Mutations in a nanobody designed against a ClpX-type ZB domain

The target is a ClpX-type ZB domain-containing protein.

Target sequence: MASKRYSGICSGCGKKSDKLTPYLGMLLCEECLKEVEELGIKLAKAIGKVFGVEEERAVEIYRESVKEVTKLYEKYIVDEKKDVG

Starting nanobody, numbered sequentially along the chain: QVQLQESGGGLVQAGGSLRLSCAASEHTVSTMLSGWFRQAPGKEREFVAAITKSGSSTYYADSVKGRFTISRDNAKRTQYLQMSSLKPEDTAVYYCAAVTIGVLGGLLGFEIYWGQGTQVTVSS

Nothing here is measured in a lab; every structure and every outcome is a computed prediction.

Trial 1 tests G35Q, and predicted binding deteriorates versus the parent sequence, here the starting design. G35, in the binder's CDR1, only grazes the target's F51. With glutamine there is no reliable pose from which to read new contacts. A long polar side chain may be hard to fit beside an aromatic ring where glycine needs almost no room. The parent keeps G35.

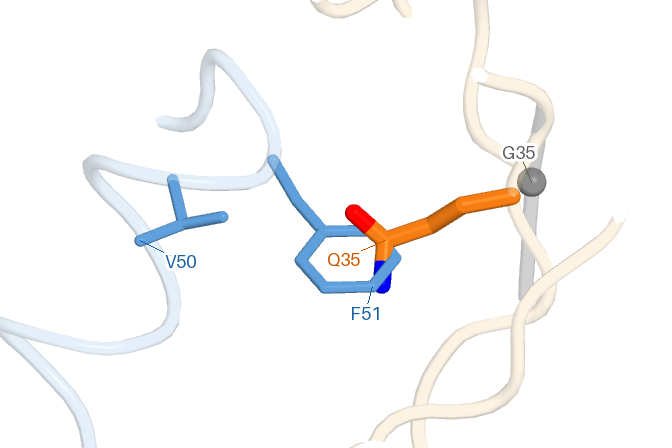
G35Q near the target's V50 and F51, with the variant laid onto the earlier design's pose, the old side chain gray, the new one orange and target residues blue. These views use one predicted model apiece and draw its polar contacts as dashes; the text goes by what most predictions agree on, which may be fewer bonds.

In trial 2, A97L in the binder's CDR3 weakens predicted binding to the target. Alanine packs against the target's F51, while the leucine variant cannot be placed with confidence. Both residues are hydrophobic, so the likely problem is size: a methyl group may already fill the available space. A97 stays.

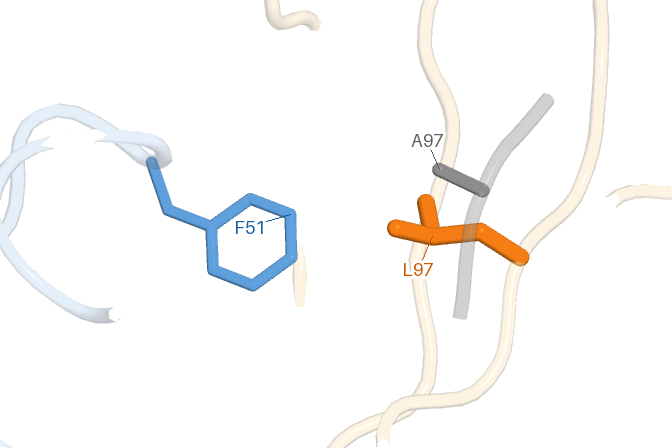
A97L beside the target's F51.

Trial 3 pairs M32L with F110P, and the modelled complex is likely looser than with the parent sequence. M32 in CDR1 lies against the target's I61, Y62 and S65, and F110 in CDR3 against L43, A44, I47 and Y62. The variant has no dependable pose. Proline removes a broad aromatic surface and constrains the backbone, and leucine has less reach than methionine, but the loss cannot be assigned to either alone. Both are discarded.

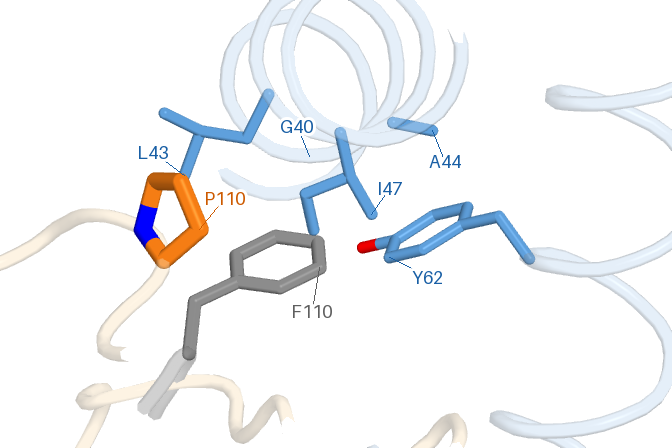
F110P with the target's G40, L43, A44, I47 and Y62.

In trial 4, relative to the parent sequence, F110N seems in the prediction to disfavor complex formation. No trustworthy pose emerges here either. The binder's phenylalanine covers a largely nonpolar patch on the target's helices, made of L43, A44, I47 and Y62. Asparagine is smaller, and its amide would probably give up water there without finding good partners. F110 is retained.

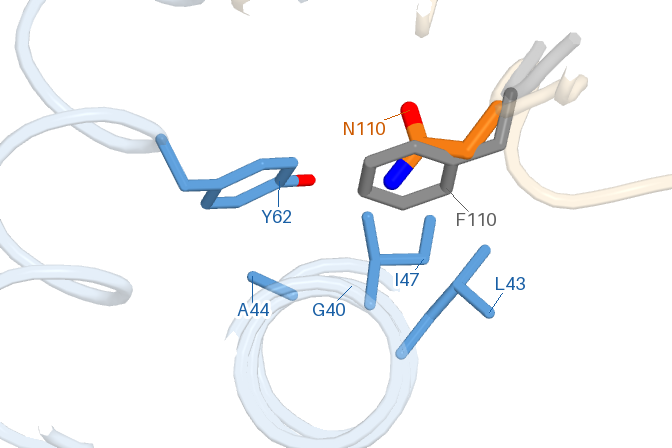
F110N with the target's G40, L43, A44, I47 and Y62.

With L33T in trial 5, computed binding falls below that of the parent sequence. L33 in CDR1 contacts the target's F51 and I61, whereas the threonine variant's placement is uncertain. Threonine is shorter and carries a hydroxyl, so it plausibly makes a poorer partner for these hydrophobic side chains. The parent is unchanged.

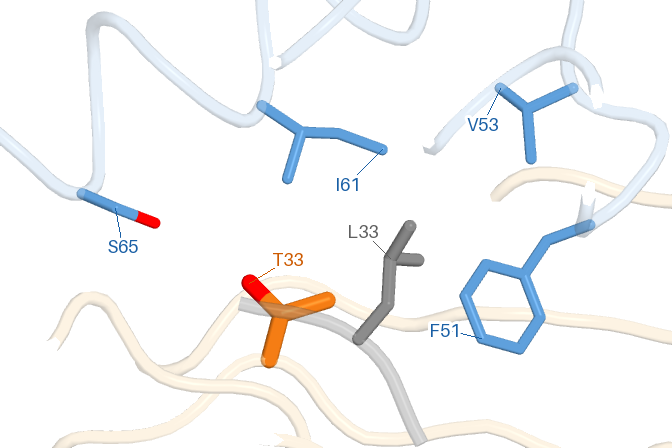
L33T among the target's F51, V53, I61 and S65.

Trial 6 puts S56R into the binder's CDR2, which strengthens predicted binding. Serine brushes the target's R57, and arginine makes no lasting contact with the target at all. Elsewhere, the binder's K53 comes to rest against the target's E68. The benefit may be indirect, perhaps a shift in the loop, since the arginine's own contacts do not explain it. This variant becomes the parent sequence.

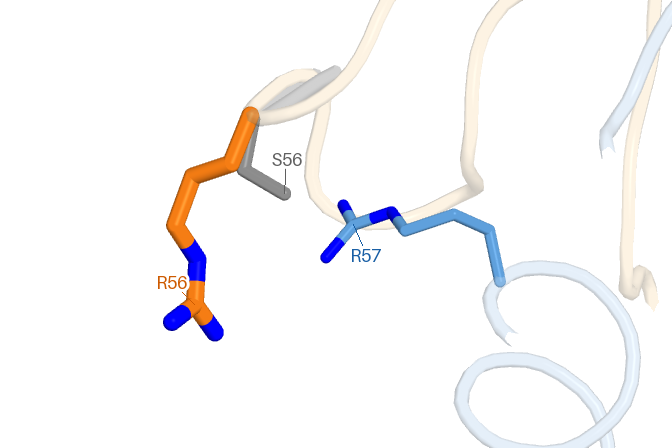
S56R near the target's R57.

In trial 7, the complex bearing M32F is predicted to be tighter than with the parent sequence. In this parent, the binder's methionine touches the target's I47, Y62 and S65; phenylalanine instead packs against A44, I47, I61 and Y62. A flat, rigid ring seems well suited to this nonpolar surface between helices. The gain comes even though the binder's L33 and Y59 lose contact with the target's I61, and its K53 with E68. F32 is carried forward.

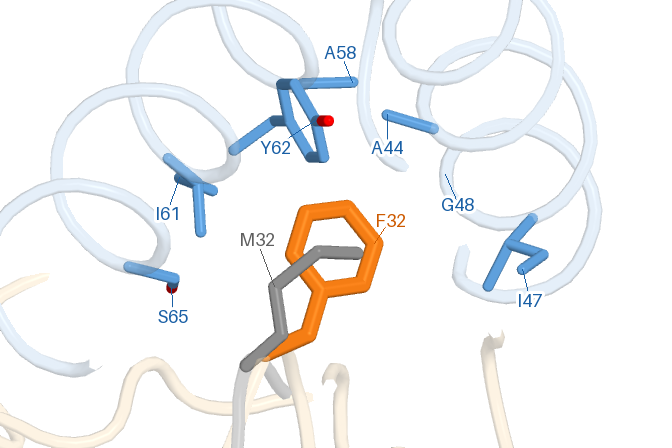
M32F among the target's A44, I47, G48, A58, I61, Y62 and S65.

Trial 8 brings S34V, which appears to strongly disfavor the modelled complex relative to the parent sequence. S34 in CDR1 makes only glancing contact with the target's F51, and the valine variant yields no credible pose. Branching close to the backbone may crowd this spot, or the serine hydroxyl may help hold the binder's local shape. The parent keeps S34.

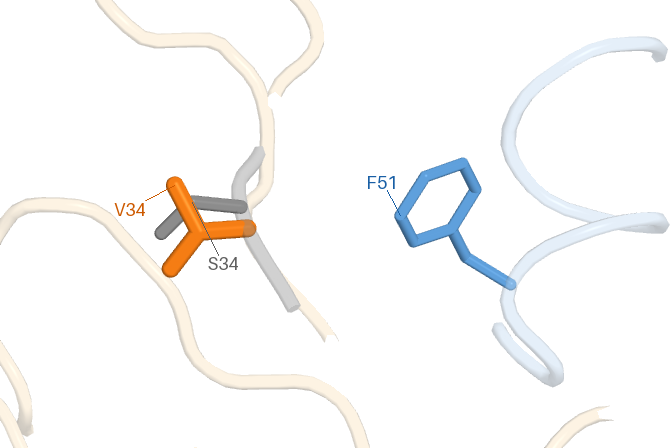
S34V beside the target's F51.

With G109R in trial 9, predicted binding improves over the parent sequence. Neither residue at this CDR3 position holds a contact with the target. Nearby, the binder's V103 trades the target's G25 for L24, and its I101 loses S65 and V66. Replacing a flexible glycine may change how the loop settles, but these contacts give no clear reason for the gain. R109 joins the parent.

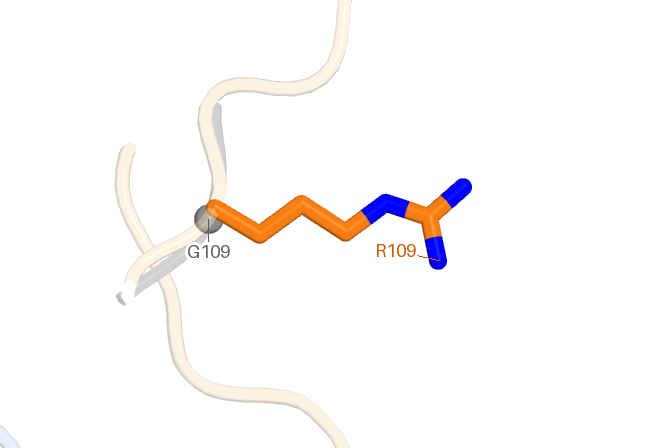
G109R, with no target residue close enough to be drawn.

In trial 10, K53S and G102R together greatly weaken predicted binding. In the current parent, K53 in CDR2 forms a salt bridge with the target's E68, which serine hardly reaches. G102 in CDR3 skims the target's L24, while arginine finds no stable partner. The binder's Y59 regains I61, but its L33, A97 and L108 lose the target's V53, F51 and L39, respectively. The missing charge pair and a disturbed CDR3 are both plausible causes, and this trial cannot separate them. Neither mutation is kept.

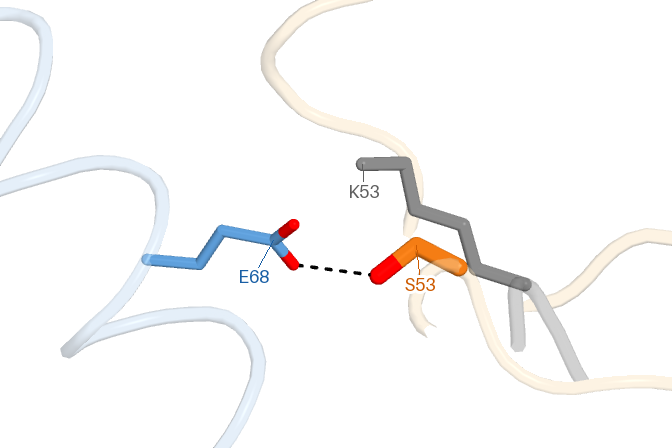
K53S opposite the target's E68.

In trial 11, the modelled complex with F110Y is likely much looser than with the parent sequence. Tyrosine keeps the packing against the target's L43, A44, I47 and Y62, and adds hydrogen bonds to the backbone of G40 and A44. The binder's R56 also gains a salt bridge to the target's E64. However, the K53 salt bridge to E68 disappears, as do the contacts of the binder's L33 with V53 and A97 with F51. Accommodating the hydroxyl may displace the binder; as with asparagine, a polar group seems to suit this patch poorly, even when it finds hydrogen bonds. F110 stays.

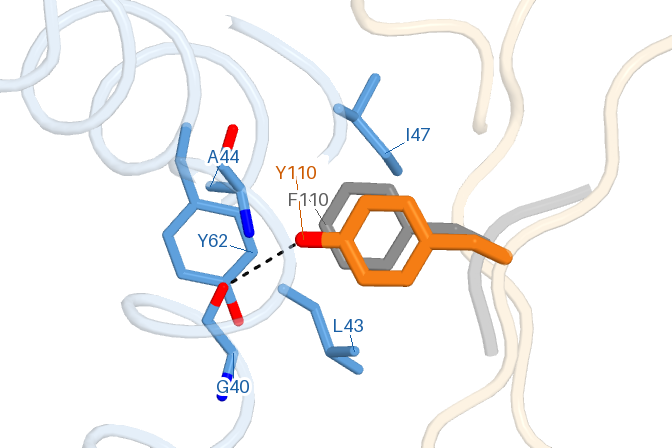
F110Y with the target's G40, L43, A44, I47 and Y62.

In trial 12, relative to the parent sequence, T100I is computed to favor complex formation. This CDR3 position has no persistent target contact before or after, and the only addition is the binder's Y59 against the target's G52. Isoleucine keeps threonine's branching while replacing its hydroxyl with hydrocarbon, which might steady the loop, though the contacts leave the cause open. I100 enters the parent.

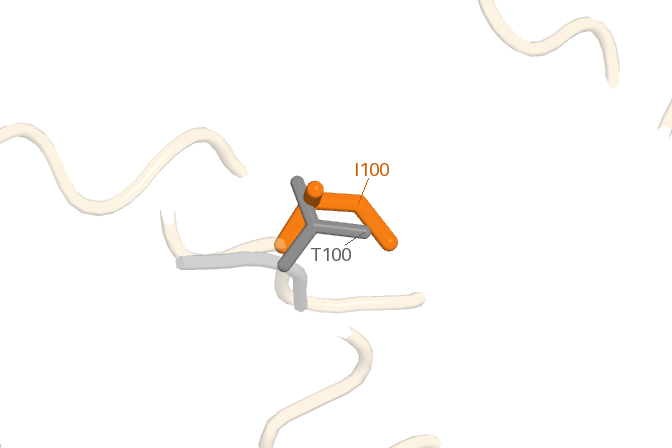
T100I, with no target residue near enough to be shown.

With S34G in trial 13, predicted binding declines from that of the parent sequence. Glycine, like serine, just grazes the target's F51, and the binder's Y59 exchanges the target's G52 for I61. Since both valine and glycine fare worse, crowding cannot be the whole story. Serine may offer a useful combination of small size, a hydroxyl and more backbone restraint than glycine. It remains in the parent.

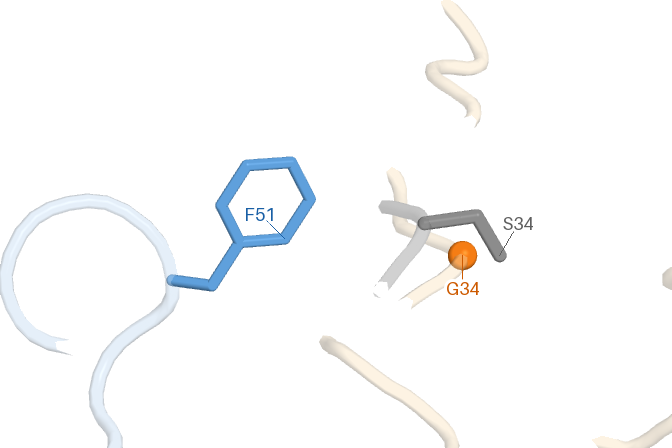
S34G beside the target's F51.

In trial 14, L108F in the binder's CDR3 sharply weakens predicted binding. Leucine in this parent packs against the target's V36. Phenylalanine leaves V36 and meets L24, M26, G40 and Y62 instead. Touching more residues evidently need not mean fitting better, and the ring may be too bulky or rigid to sit where an aliphatic chain does. The mutation is dropped.

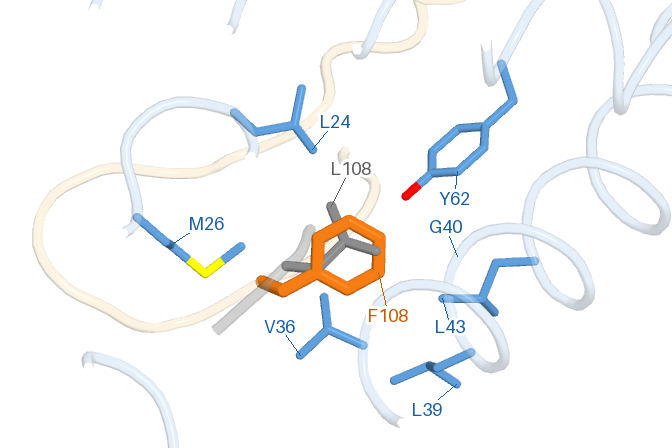
L108F among the target's L24, M26, V36, L39, G40, L43 and Y62.

Trial 15 combines T31N and L108I, and the predicted complex is likely tighter than with the parent sequence. T31 in CDR1 only brushes the target's S65, whereas N31 makes a backbone hydrogen bond with S65 and packs against V69. I108 keeps leucine's contact with the target's V36 and adds L24, L39, G40 and Y62, suggesting that its different branching fits this hollow without the bulk of a ring. The binder's I112 also gains the target's I47, while its V29 loses L72 and its Y59 loses G52. Either mutation or both could be responsible, and both pass into the parent.

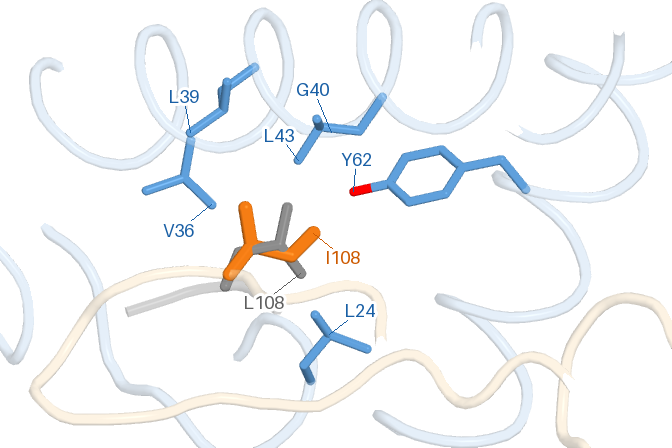
L108I among the target's L24, V36, L39, G40, L43 and Y62.

In trial 16, A50V seems in the prediction to strongly disfavor complex formation relative to the parent sequence. A50 in CDR2 sits against the target's F51; valine loses that contact and only skims I61. The binder's N31 loses both S65 and V69, and its L33 moves from the target's V53 to I61, while its V29 picks up Y73. This suggests that the added methyl groups push the binder into a different pose, echoing the size limit inferred at A97. A50 is retained.

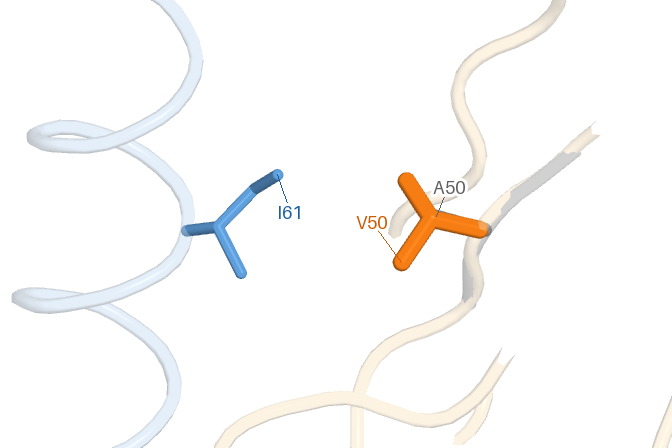
A50V near the target's I61, with the old binder laid onto the new pose.

With G106A in trial 17, predicted binding holds about steady versus the parent sequence. Glycine and alanine at this CDR3 position both lightly touch the target's S11, G12 and M26. There appears to be room for a methyl group but little for it to gain. The parent keeps G106.

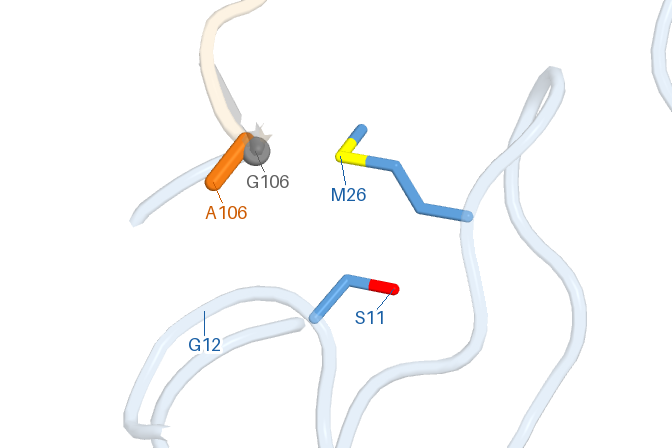
G106A near the target's S11, G12 and M26.

In trial 18, I101P in the binder's CDR3 greatly weakens predicted binding. Proline preserves isoleucine's contacts with the target's L24 and Y62 and adds S65. The binder's S30 gains packing and a hydrogen bond with the target's E68, and its F32 reaches A58. Yet the binder's N31, F47 and A97 lose the target's V69, G52 and F51, respectively. Proline's backbone constraint may reshape the loop at the expense of packing farther away. I101 stays.

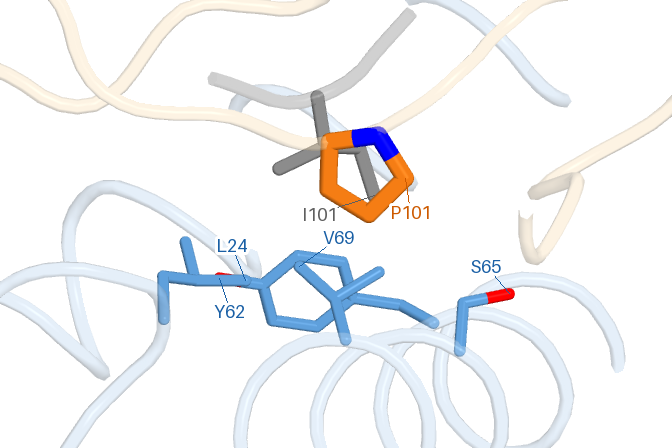
I101P with the target's L24, Y62, S65 and V69.

The best design overall is the parent sequence established in trial 15, carrying T31N, M32F, S56R, T100I, L108I and G109R. It is predicted to bind far better than the starting design, and its interface is modelled with confidence.

Final sequence: QVQLQESGGGLVQAGGSLRLSCAASEHTVSNFLSGWFRQAPGKEREFVAAITKSGRSTYYADSVKGRFTISRDNAKRTQYLQMSSLKPEDTAVYYCAAVIIGVLGGLIRFEIYWGQGTQVTVSS

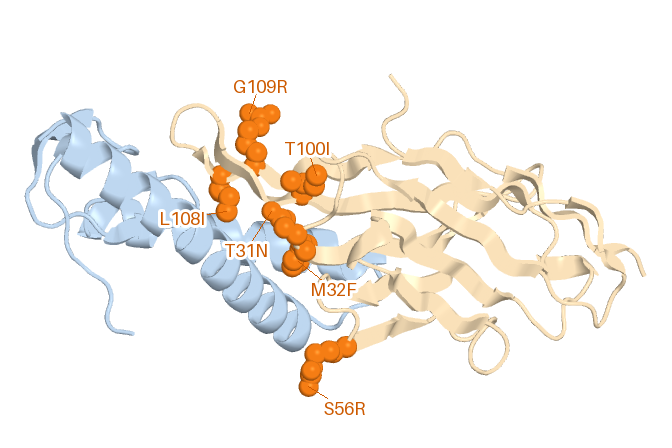
The whole final complex, with the target pale blue, the binder pale orange and side chains that differ from the start as orange spheres.

The predictions favor a binder that covers this target's hydrophobic helical surface with closely fitted side chains. The target's A44, I47 and Y62 are best served by phenylalanines at binder positions 32 and 110, which also reach I61 and L43, respectively. The region around the target's L24, V36, L39 and Y62 suits the aliphatic I101 and I108. The target's F51 is surrounded by the binder's L33, V99 and framework residues F37 and F47, together with A50 and A97, which do best left small. Beside them, serine is preferred at 34 and glycine at 35.

At the margin, N31 against the target's S65 and V69 belongs to the favored design, although it is tested only together with I108. R56, I100 and R109 each help in the predictions without a steady target contact when introduced, so their value may lie in shaping the binder.

The predictions argue against added bulk near the target's F51, polar side chains at binder positions 33 and 110, phenylalanine at 108 and proline at 101. They also caution against valuing a new hydrogen bond or extra contact when it comes at the cost of the established hydrophobic packing.